Client: The target is a glutaredoxin family protein from the Parcubacteria group. Target sequence: MASVVIYTSPTCHFCHMAKEFFAEHNVEYEERDVASNPEFAREVVERSGQMGVPVVFVTKNGGEEEMVVGFDEARLREVLNIQE
The starting binder is a nanobody, numbered straight along its chain. Starting sequence: EVQLVESGGGLVQPGGSLRLSCAASGFTFSNYISAWFRQAPGKEREGVSGIESGSGSTYYADSVKGRFTISSDNAKNTVYLQMNSLRPEDTAVYYCARLGFPVVNPLDEDFYPYWGKGTLVTVSS

Predicted complex (target, then binder):
Amino acid sequence: MASVVIYTSPTCHFCHMAKEFFAEHNVEYEERDVASNPEFAREVVERSGQMGVPVVFVTKNGGEEEMVVGFDEARLREVLNIQE
Amino acid sequence: EVQLVESGGGLVQPGGSLRLSCAASGFTFSNYISAWFRQAPGKEREGVSGIESGSGSTYYADSVKGRFTISSDNAKNTVYLQMNSLRPEDTAVYYCARLGFPVVNPLDEDFYPYWGKGTLVTVSS
Repeated sequence: MASVVIYTSPTCHFCHMAKEFFAEHNVEYEERDVASNPEFAREVVERSGQMGVPVVFVTKNGGEEEMVVGFDEARLREVLNIQE
Repeated sequence: EVQLVESGGGLVQPGGSLRLSCAASGFTFSNYISAWFRQAPGKEREGVSGIESGSGSTYYADSVKGRFTISSDNAKNTVYLQMNSLRPEDTAVYYCARLGFPVVNPLDEDFYPYWGKGTLVTVSS
């Protein structure tokens, strides 16, 4: 079973959309709020090379990690193996 | 790679003014937070002022409110700190820092992954 971590902030519209997408498709995820947690703010930059949110990390059963920057629905469907 | 370069420091008499600049390269976000911090000899580093480029919201430490003004020039990827009515207590190395998303406390140094090397401001009485 894949595990999902999403870095978010409370005022981020695309973060809200990403979480709605996960809920709609019954995807369990761990949310890391960068606005309130300096450690997560530094962590997302270190892991992604980017300073923006959302950033999604999907770790598959073989330990492979995929990164999706922003709310890229088509990419998330592909990485999470989600059909209609 | 993100680089931040401060300039504009120097020696000034009490009551004088200085304008600090922080030029950024390798930072391409149109909506960013930039902040100034300072560290006086023998003291801990403290937040001075911050600006959110998208909203234009500004933040000031109580000790500088009314005397310092932060502004940005997005075309030059540069943030400025206009320091007026300077006091000996303002003597410090001033650092700029940047982040690409809003945070709850822009003057909390723990949020910032990118820092300049600092520019010295000396206010001598």
All structures here are modelled, and every effect on binding comes from a computed score of the interface, not from an experiment. The first edit is F111Y, in CDR3, the binder's long third loop. It keeps the aromatic ring and adds a hydroxyl. What does it do?

Consultant: F111Y makes no real difference in the prediction, so the starting design remains the reference. The contacts can't say why. The model doesn't settle on a dependable way of docking either version, so there is no trustworthy list of target residues that Phe111 or Tyr111 touches.

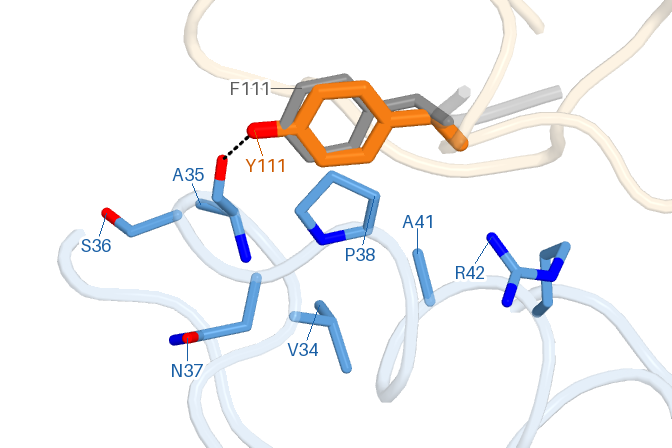
Close-up of F111Y, with the old side chain in gray, the new one in orange and target residues including Ala35, Pro38 and Arg42 in blue. Throughout, dashed lines are the polar contacts of just the one model drawn; the text counts only contacts that most of the models share.

Client: Next is F101I, near the start of the same loop. It swaps an aromatic ring for a smaller, branched aliphatic side chain. How does that mutant fare?

Consultant: It comes out behind in the prediction, and the reference is unchanged. Both residues are hydrophobic, so greasiness alone does not seem to be enough at position 101. Going further would be guesswork, because the docking is still unsettled with either residue and no contact can be blamed.

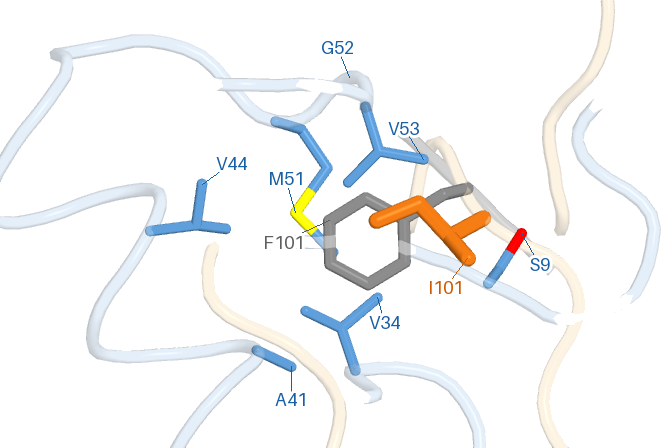
Close-up of F101I, with target residues including Val34, Val44 and Met51 drawn.

Client: What about F101M at the same position? Methionine is long and flexible, and still hydrophobic.

Consultant: F101M is expected to hurt as well, so Phe101 stays in the reference. Again there is no reliable pose before or after the edit. What the two mutants share is the loss of the aromatic ring, which is a reasonable suspect but not yet a demonstrated cause.

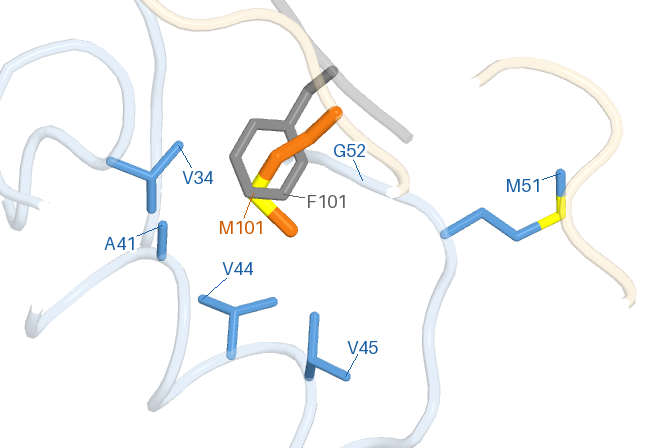
Close-up of F101M, with target residues including Val34, Val44 and Met51 drawn.

Client: Now V104D, in the middle of CDR3. It replaces a small hydrophobic side chain with a negatively charged one.

Consultant: This one comes out ahead in the prediction, and V104D becomes part of the reference. Val104 had no contact that could be read with confidence. Asp104 does: its backbone hydrogen-bonds with the backbone of the target's Ala35, and the residue packs against the target's Ala35 and Ser36. A likely reason is that a polar, charged side chain suits this spot beside a serine better than a greasy one.

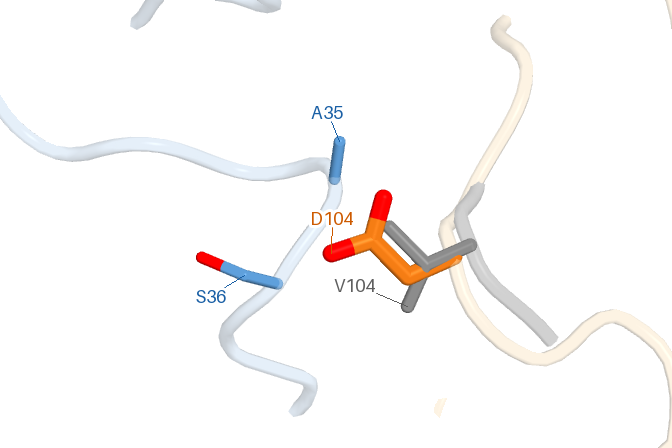
Close-up of V104D, with the target's Ala35 and Ser36 drawn.

Client: With Asp104 in place, the next edit is D108N, a little further along CDR3. The size hardly changes, but the negative charge goes.

Consultant: D108N leaves the prediction about where it was, and the reference keeps Asp108. The old side chain only grazes the target's Pro38, and the new one does the same. Proline carries no charge, so it probably matters little to this contact whether residue 108 has one.

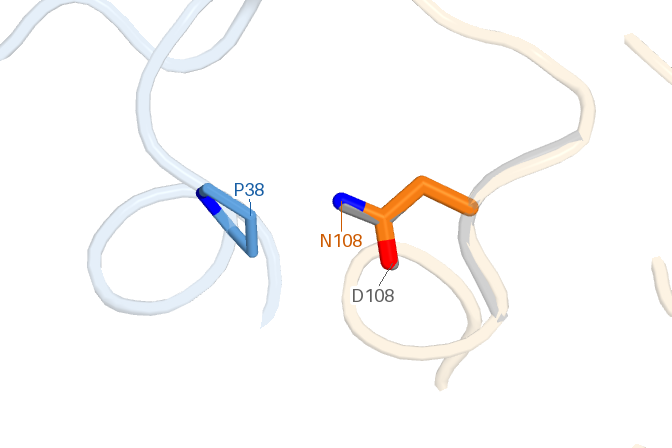
Close-up of D108N, with the target's Pro38 drawn.

Client: Then Y112W, towards the end of CDR3. One aromatic residue replaces another, with a larger ring system and no hydroxyl.

Consultant: Y112W is expected to help a great deal, and it joins V104D in the reference. The contacts don't account for a gain of that size. Tyr112 has no steady contact with the target, and Trp112 makes only a marginal one with the target's Arg42. Nearby, the binder's Pro113 now packs against Arg42, while the binder's Tyr114 loses its packing on the target's Val45. The benefit may come from how the larger ring supports the loop itself, but these contacts can't confirm that.

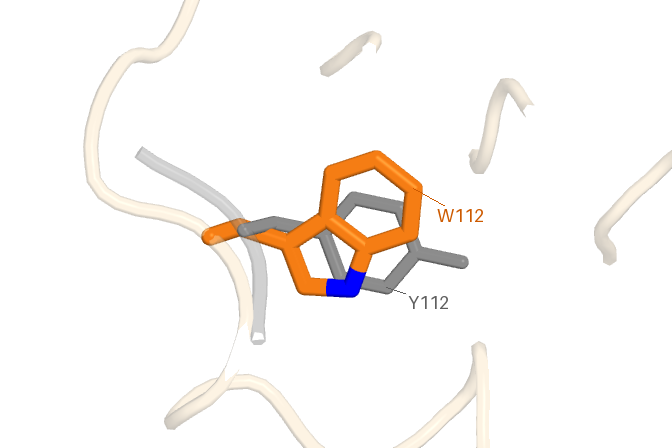
Close-up of Y112W, with no target residue close enough to be drawn.

Client: Back to position 111, this time with F111W. It is the same kind of enlargement, one residue earlier in the loop.

Consultant: Here the mutant falls far behind in the prediction, and Phe111 stays. In the current reference, Phe111 packs against the target's Ala35, Ser36, Asn37 and Pro38. Trp111 keeps all four and adds the target's Ala41, yet its neighbours lose out: the binder's Asp104 no longer packs on Ala35, nor its Asp110 on Pro38. The extra bulk probably disturbs the residues around it, so a longer contact list at one position is no guarantee of a better interface.

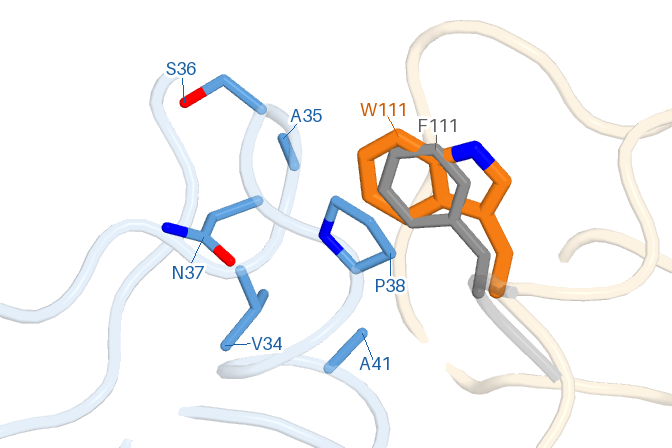
Close-up of F111W, with target residues including Ala35, Pro38 and Ala41 drawn.

Client: V103I sits next to Asp104 and adds a single carbon to a hydrophobic side chain. Does that extra reach matter?

Consultant: Not noticeably: the mutant and the reference are predicted to be about level, and Val103 is kept. Valine and isoleucine both touch the target's Val34 and Ala35 only lightly. With so similar a side chain and the same slight contact, a flat result is unsurprising.

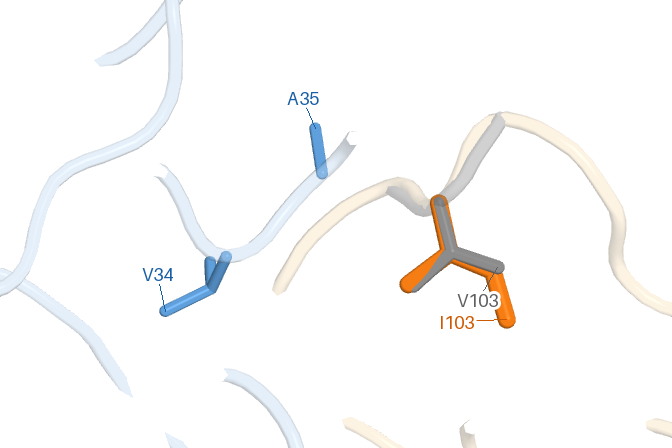
Close-up of V103I, with the target's Val34 and Ala35 drawn.

Client: F111V goes the other way from tryptophan, taking the ring off position 111 and leaving a small aliphatic side chain.

Consultant: That is expected to hurt badly, and the reference stands. Phe111's packing on the target's Ala35, Ser36, Asn37 and Pro38 can no longer be relied on, because with Val111 the model loses its settled docking altogether. Valine is probably too small to fill the space the phenyl ring occupied.

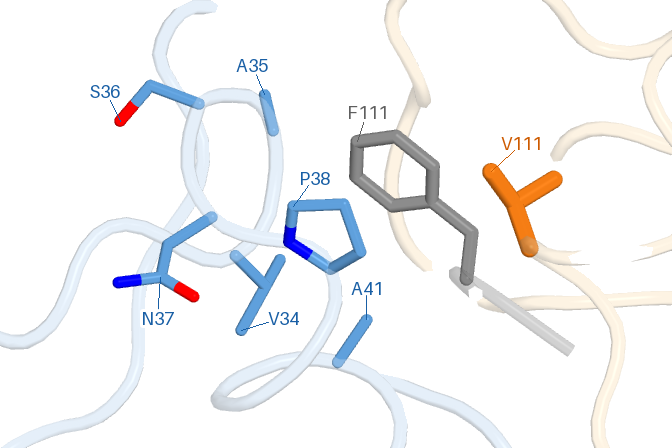
Close-up of F111V, with target residues including Ala35, Pro38 and Ala41 drawn.

Client: D104M returns to the position where aspartate replaced valine. Methionine is larger than valine, but it is uncharged and hydrophobic too.

Consultant: The mutant lands far behind the reference, so Asp104 remains. The backbone hydrogen bond with the target's Ala35 and the packing on Ala35 and Ser36 are no longer seen in any dependable pose. Valine and methionine differ in size and shape, yet both come out behind aspartate, which fits the inference that this position favors a polar, charged side chain.

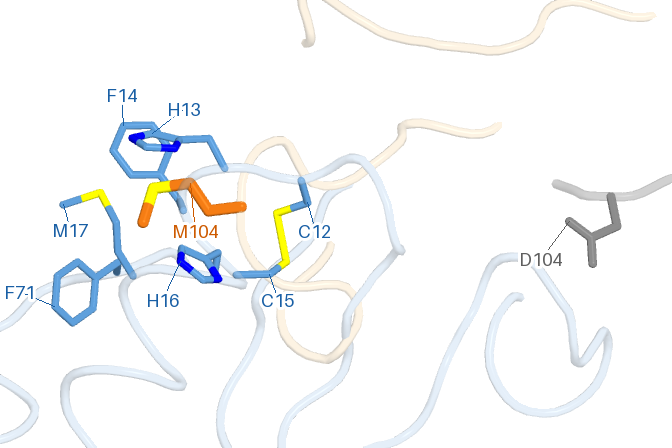
Close-up of D104M laid onto the earlier design's pose, with target residues including His13, Phe14 and Phe71 drawn.

Client: G100I is near the start of CDR3, just before Phe101. It puts a bulky, branched side chain where there was none.

Consultant: G100I is expected to do serious harm, and Gly100 is kept. Gly100 contributes through its backbone, which hydrogen-bonds with the backbone of the target's Met51. With Ile100 there is no confident docking left in which to find that bond. The likely problem is bulk, at a place where the reference has only a hydrogen for a side chain.

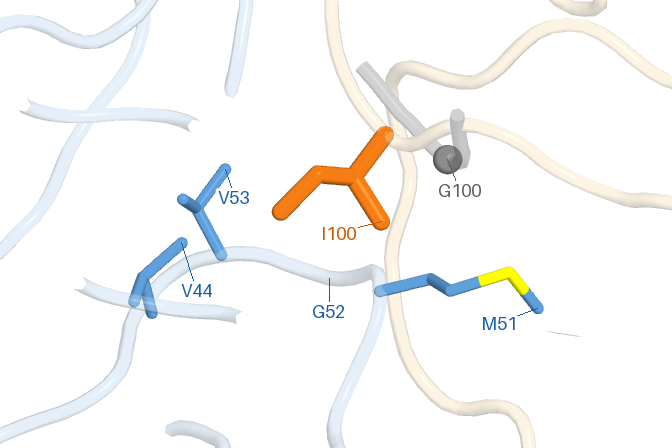
Close-up of G100I, with target residues including Val44, Met51 and Gly52 drawn.

Client: F111M offers position 111 a longer hydrophobic side chain than valine, though still without a ring.

Consultant: It too comes out far behind in the prediction, leaving Phe111 in the reference. As with valine, the docking becomes unreliable, and the packing along the target's Ala35 to Pro38 goes with it. Methionine is much closer to phenylalanine in size, so the trouble is probably not just lost volume. A flat aromatic ring seems to matter here.

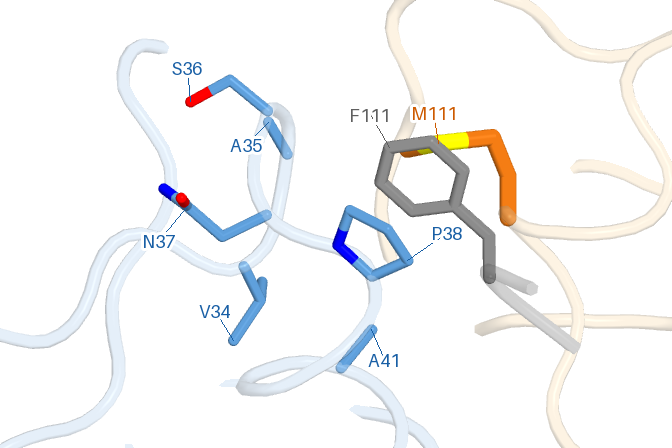
Close-up of F111M, with target residues including Ala35, Pro38 and Ala41 drawn.

Client: L99T is at the very start of CDR3. It exchanges a hydrophobic side chain for a smaller one with a hydroxyl.

Consultant: The prediction drops sharply, and Leu99 stays. That is a large effect for a residue that only skims the target's Val45 and Met51. With Thr99 the model has no settled pose. Both target residues are hydrophobic, so a polar replacement may suit them less well, but such a light contact hardly explains the whole loss.

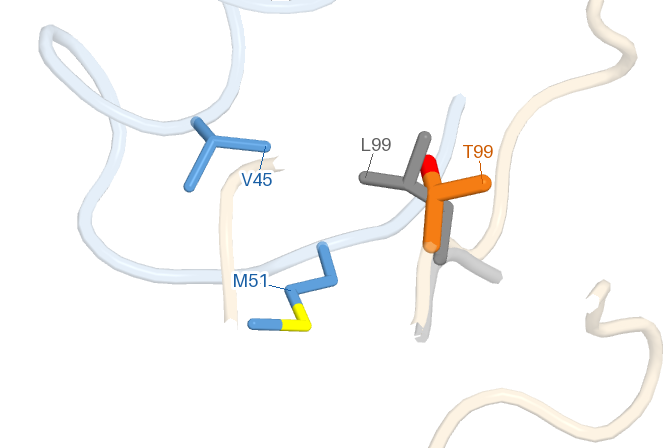
Close-up of L99T laid onto the earlier design's pose, with the target's Val45 and Met51 drawn.

Client: Y114F is at the far end of the loop. It removes a hydroxyl and leaves the ring.

Consultant: This edit is predicted to be neutral, so the reference keeps Tyr114. Tyrosine and phenylalanine both pack against the target's Met51. The ring probably does the work in that contact, with the hydroxyl adding little.

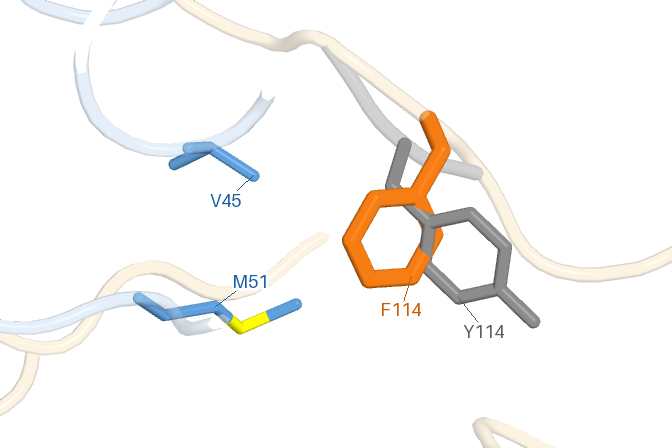
Close-up of Y114F, with the target's Val45 and Met51 drawn.

Client: F101P brings us back to position 101, now that the reference has a readable pose. Proline is compact and makes the backbone rigid.

Consultant: F101P is expected to hurt severely, and Phe101 is retained. In the reference, Phe101 packs against the target's Val34, Ala41, Val44, Met51, Gly52 and Val53, a largely hydrophobic surface. With Pro101, no dependable pose remains. Proline has neither the size nor the aromatic ring to replace those contacts, and its rigidity may add to the damage.

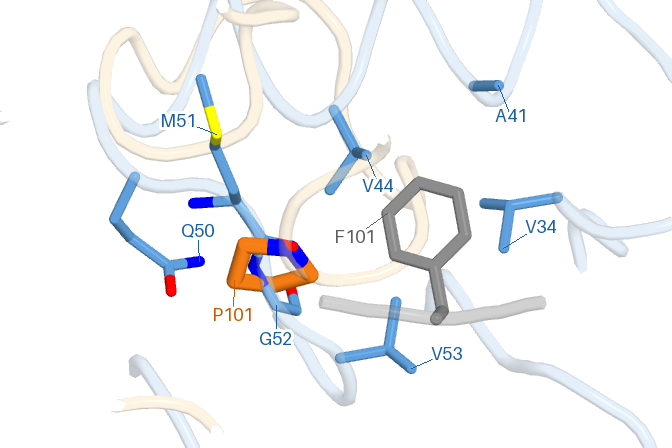
Close-up of F101P laid onto the earlier design's pose, with target residues including Val34, Val44 and Met51 drawn.

Client: F101L is a gentler change at the same place: a flexible, hydrophobic side chain of fair size.

Consultant: Even so, the mutant comes out far behind, and the reference doesn't move. The same broad set of contacts loses its reliable pose. Isoleucine, methionine, proline and leucine have now all fallen short of phenylalanine here, and what they all lack is an aromatic ring.

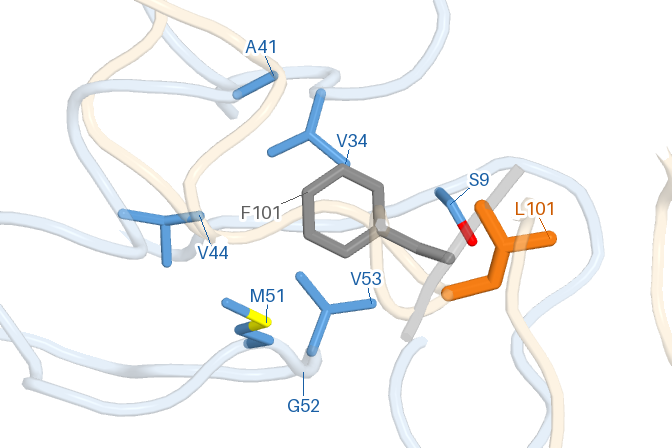
Close-up of F101L laid onto the earlier design's pose, with target residues including Val34, Val44 and Met51 drawn.

Client: L99S is another polar choice for position 99, smaller still than threonine.

Consultant: It is expected to hurt badly, so Leu99 remains. Leucine's light touch on the target's Val45 and Met51 is replaced by no confident docking at all. Serine and threonine are both smaller and more polar than leucine, so these two mutants can't show which of those differences matters more.

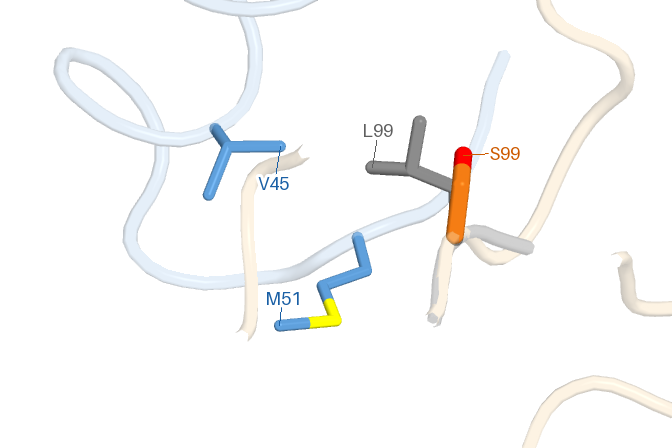
Close-up of L99S laid onto the earlier design's pose, with the target's Val45 and Met51 drawn.

Client: F111Y was the first edit of all. Here it is again, on a reference that now carries V104D and Y112W.

Consultant: This time it comes out ahead in the prediction, and Tyr111 enters the reference. The side chain of Tyr111 forms a hydrogen bond to the backbone of the target's Ala35, which phenylalanine cannot do. It packs on the target's Ala35, Pro38 and Ala41, giving up Phe111's contacts with Ser36 and Asn37. The binder's Tyr114 also packs on the target's Val45 again. The new hydrogen bond is the likeliest reason for the gain. The same edit was neutral on the starting design, so its value appears to depend on the rest of the loop.

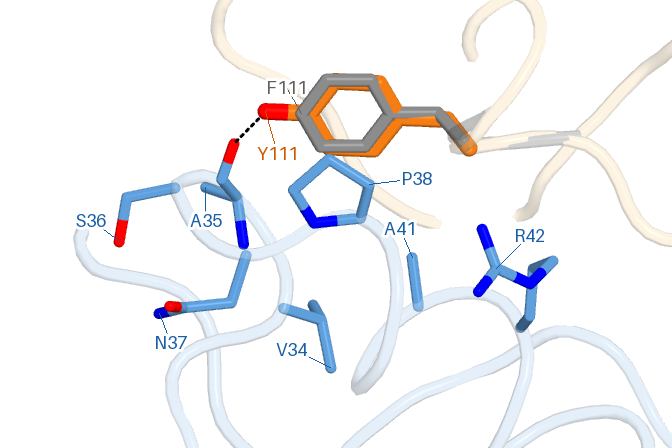
Close-up of F111Y, with target residues including Ala35, Pro38 and Ala41 drawn.

Client: D108N also gets a second look, now with Tyr111 in the reference. Does removing the charge matter in this setting?

Consultant: It still makes no meaningful difference to the prediction, and Asp108 stays. Aspartate and asparagine each just reach the target's Pro38, as they did before. The change at position 111 hasn't made this position any more sensitive to charge.

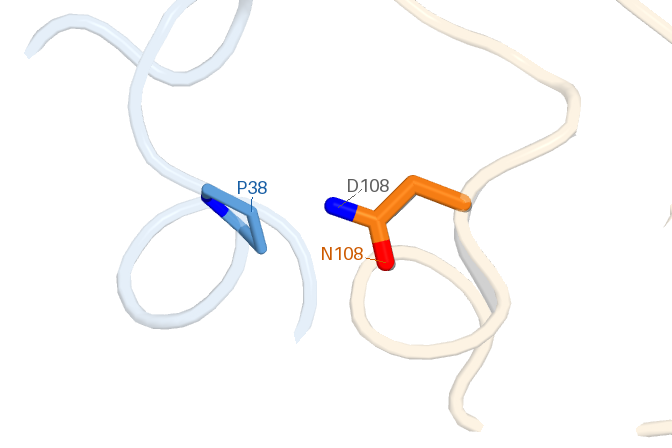
Close-up of D108N, with the target's Pro38 drawn.

Client: Which design finishes on top, then?

Consultant: The overall best is the reference carrying V104D, Y112W and F111Y. It is predicted to be far ahead of the starting design, though the modelled interface earns only moderate confidence.
Final sequence: EVQLVESGGGLVQPGGSLRLSCAASGFTFSNYISAWFRQAPGKEREGVSGIESGSGSTYYADSVKGRFTISSDNAKNTVYLQMNSLRPEDTAVYYCARLGFPVDNPLDEDYWPYWGKGTLVTVSS

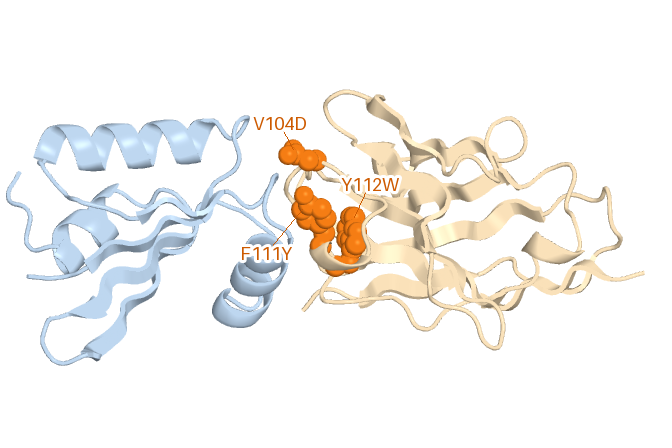
The whole final complex, with the target in pale blue, the binder in pale orange and the side chains that differ from the start shown as orange spheres.

Client: So what does this target want from a binder?

Consultant: The predictions favor a CDR3 that lies along the target's hydrophobic surface with an aromatic residue at position 101. Phe101 covers the target's Val34, Ala41, Val44, Met51, Gly52 and Val53, and none of the four non-aromatic replacements matches it. Beside it, position 100 is best left as glycine, whose backbone pairs with Met51, and position 99 favors leucine over small polar residues.

Around the target's Ala35, the predictions favor aspartate at 104 over valine or methionine, and a single aromatic ring at 111. Tyrosine is the best choice there once the rest of the loop suits it, while tryptophan, valine and methionine are all to be avoided. Tryptophan at 112 is strongly favored over tyrosine, but its contacts don't show why, so that lesson is safer to reuse than to generalize.

Some positions are forgiving. Valine or isoleucine serves at 103, aspartate or asparagine at 108, and tyrosine or phenylalanine at 114. The final model also has the binder's Val2, Phe27 and Phe29 packing on the target's Met51, Pro113 on Arg42 and Val45, and Asp110 on Pro38, with a hydrogen bond from Asp110's backbone to Arg42. None of those five was varied, so their importance remains untested even in the predictions.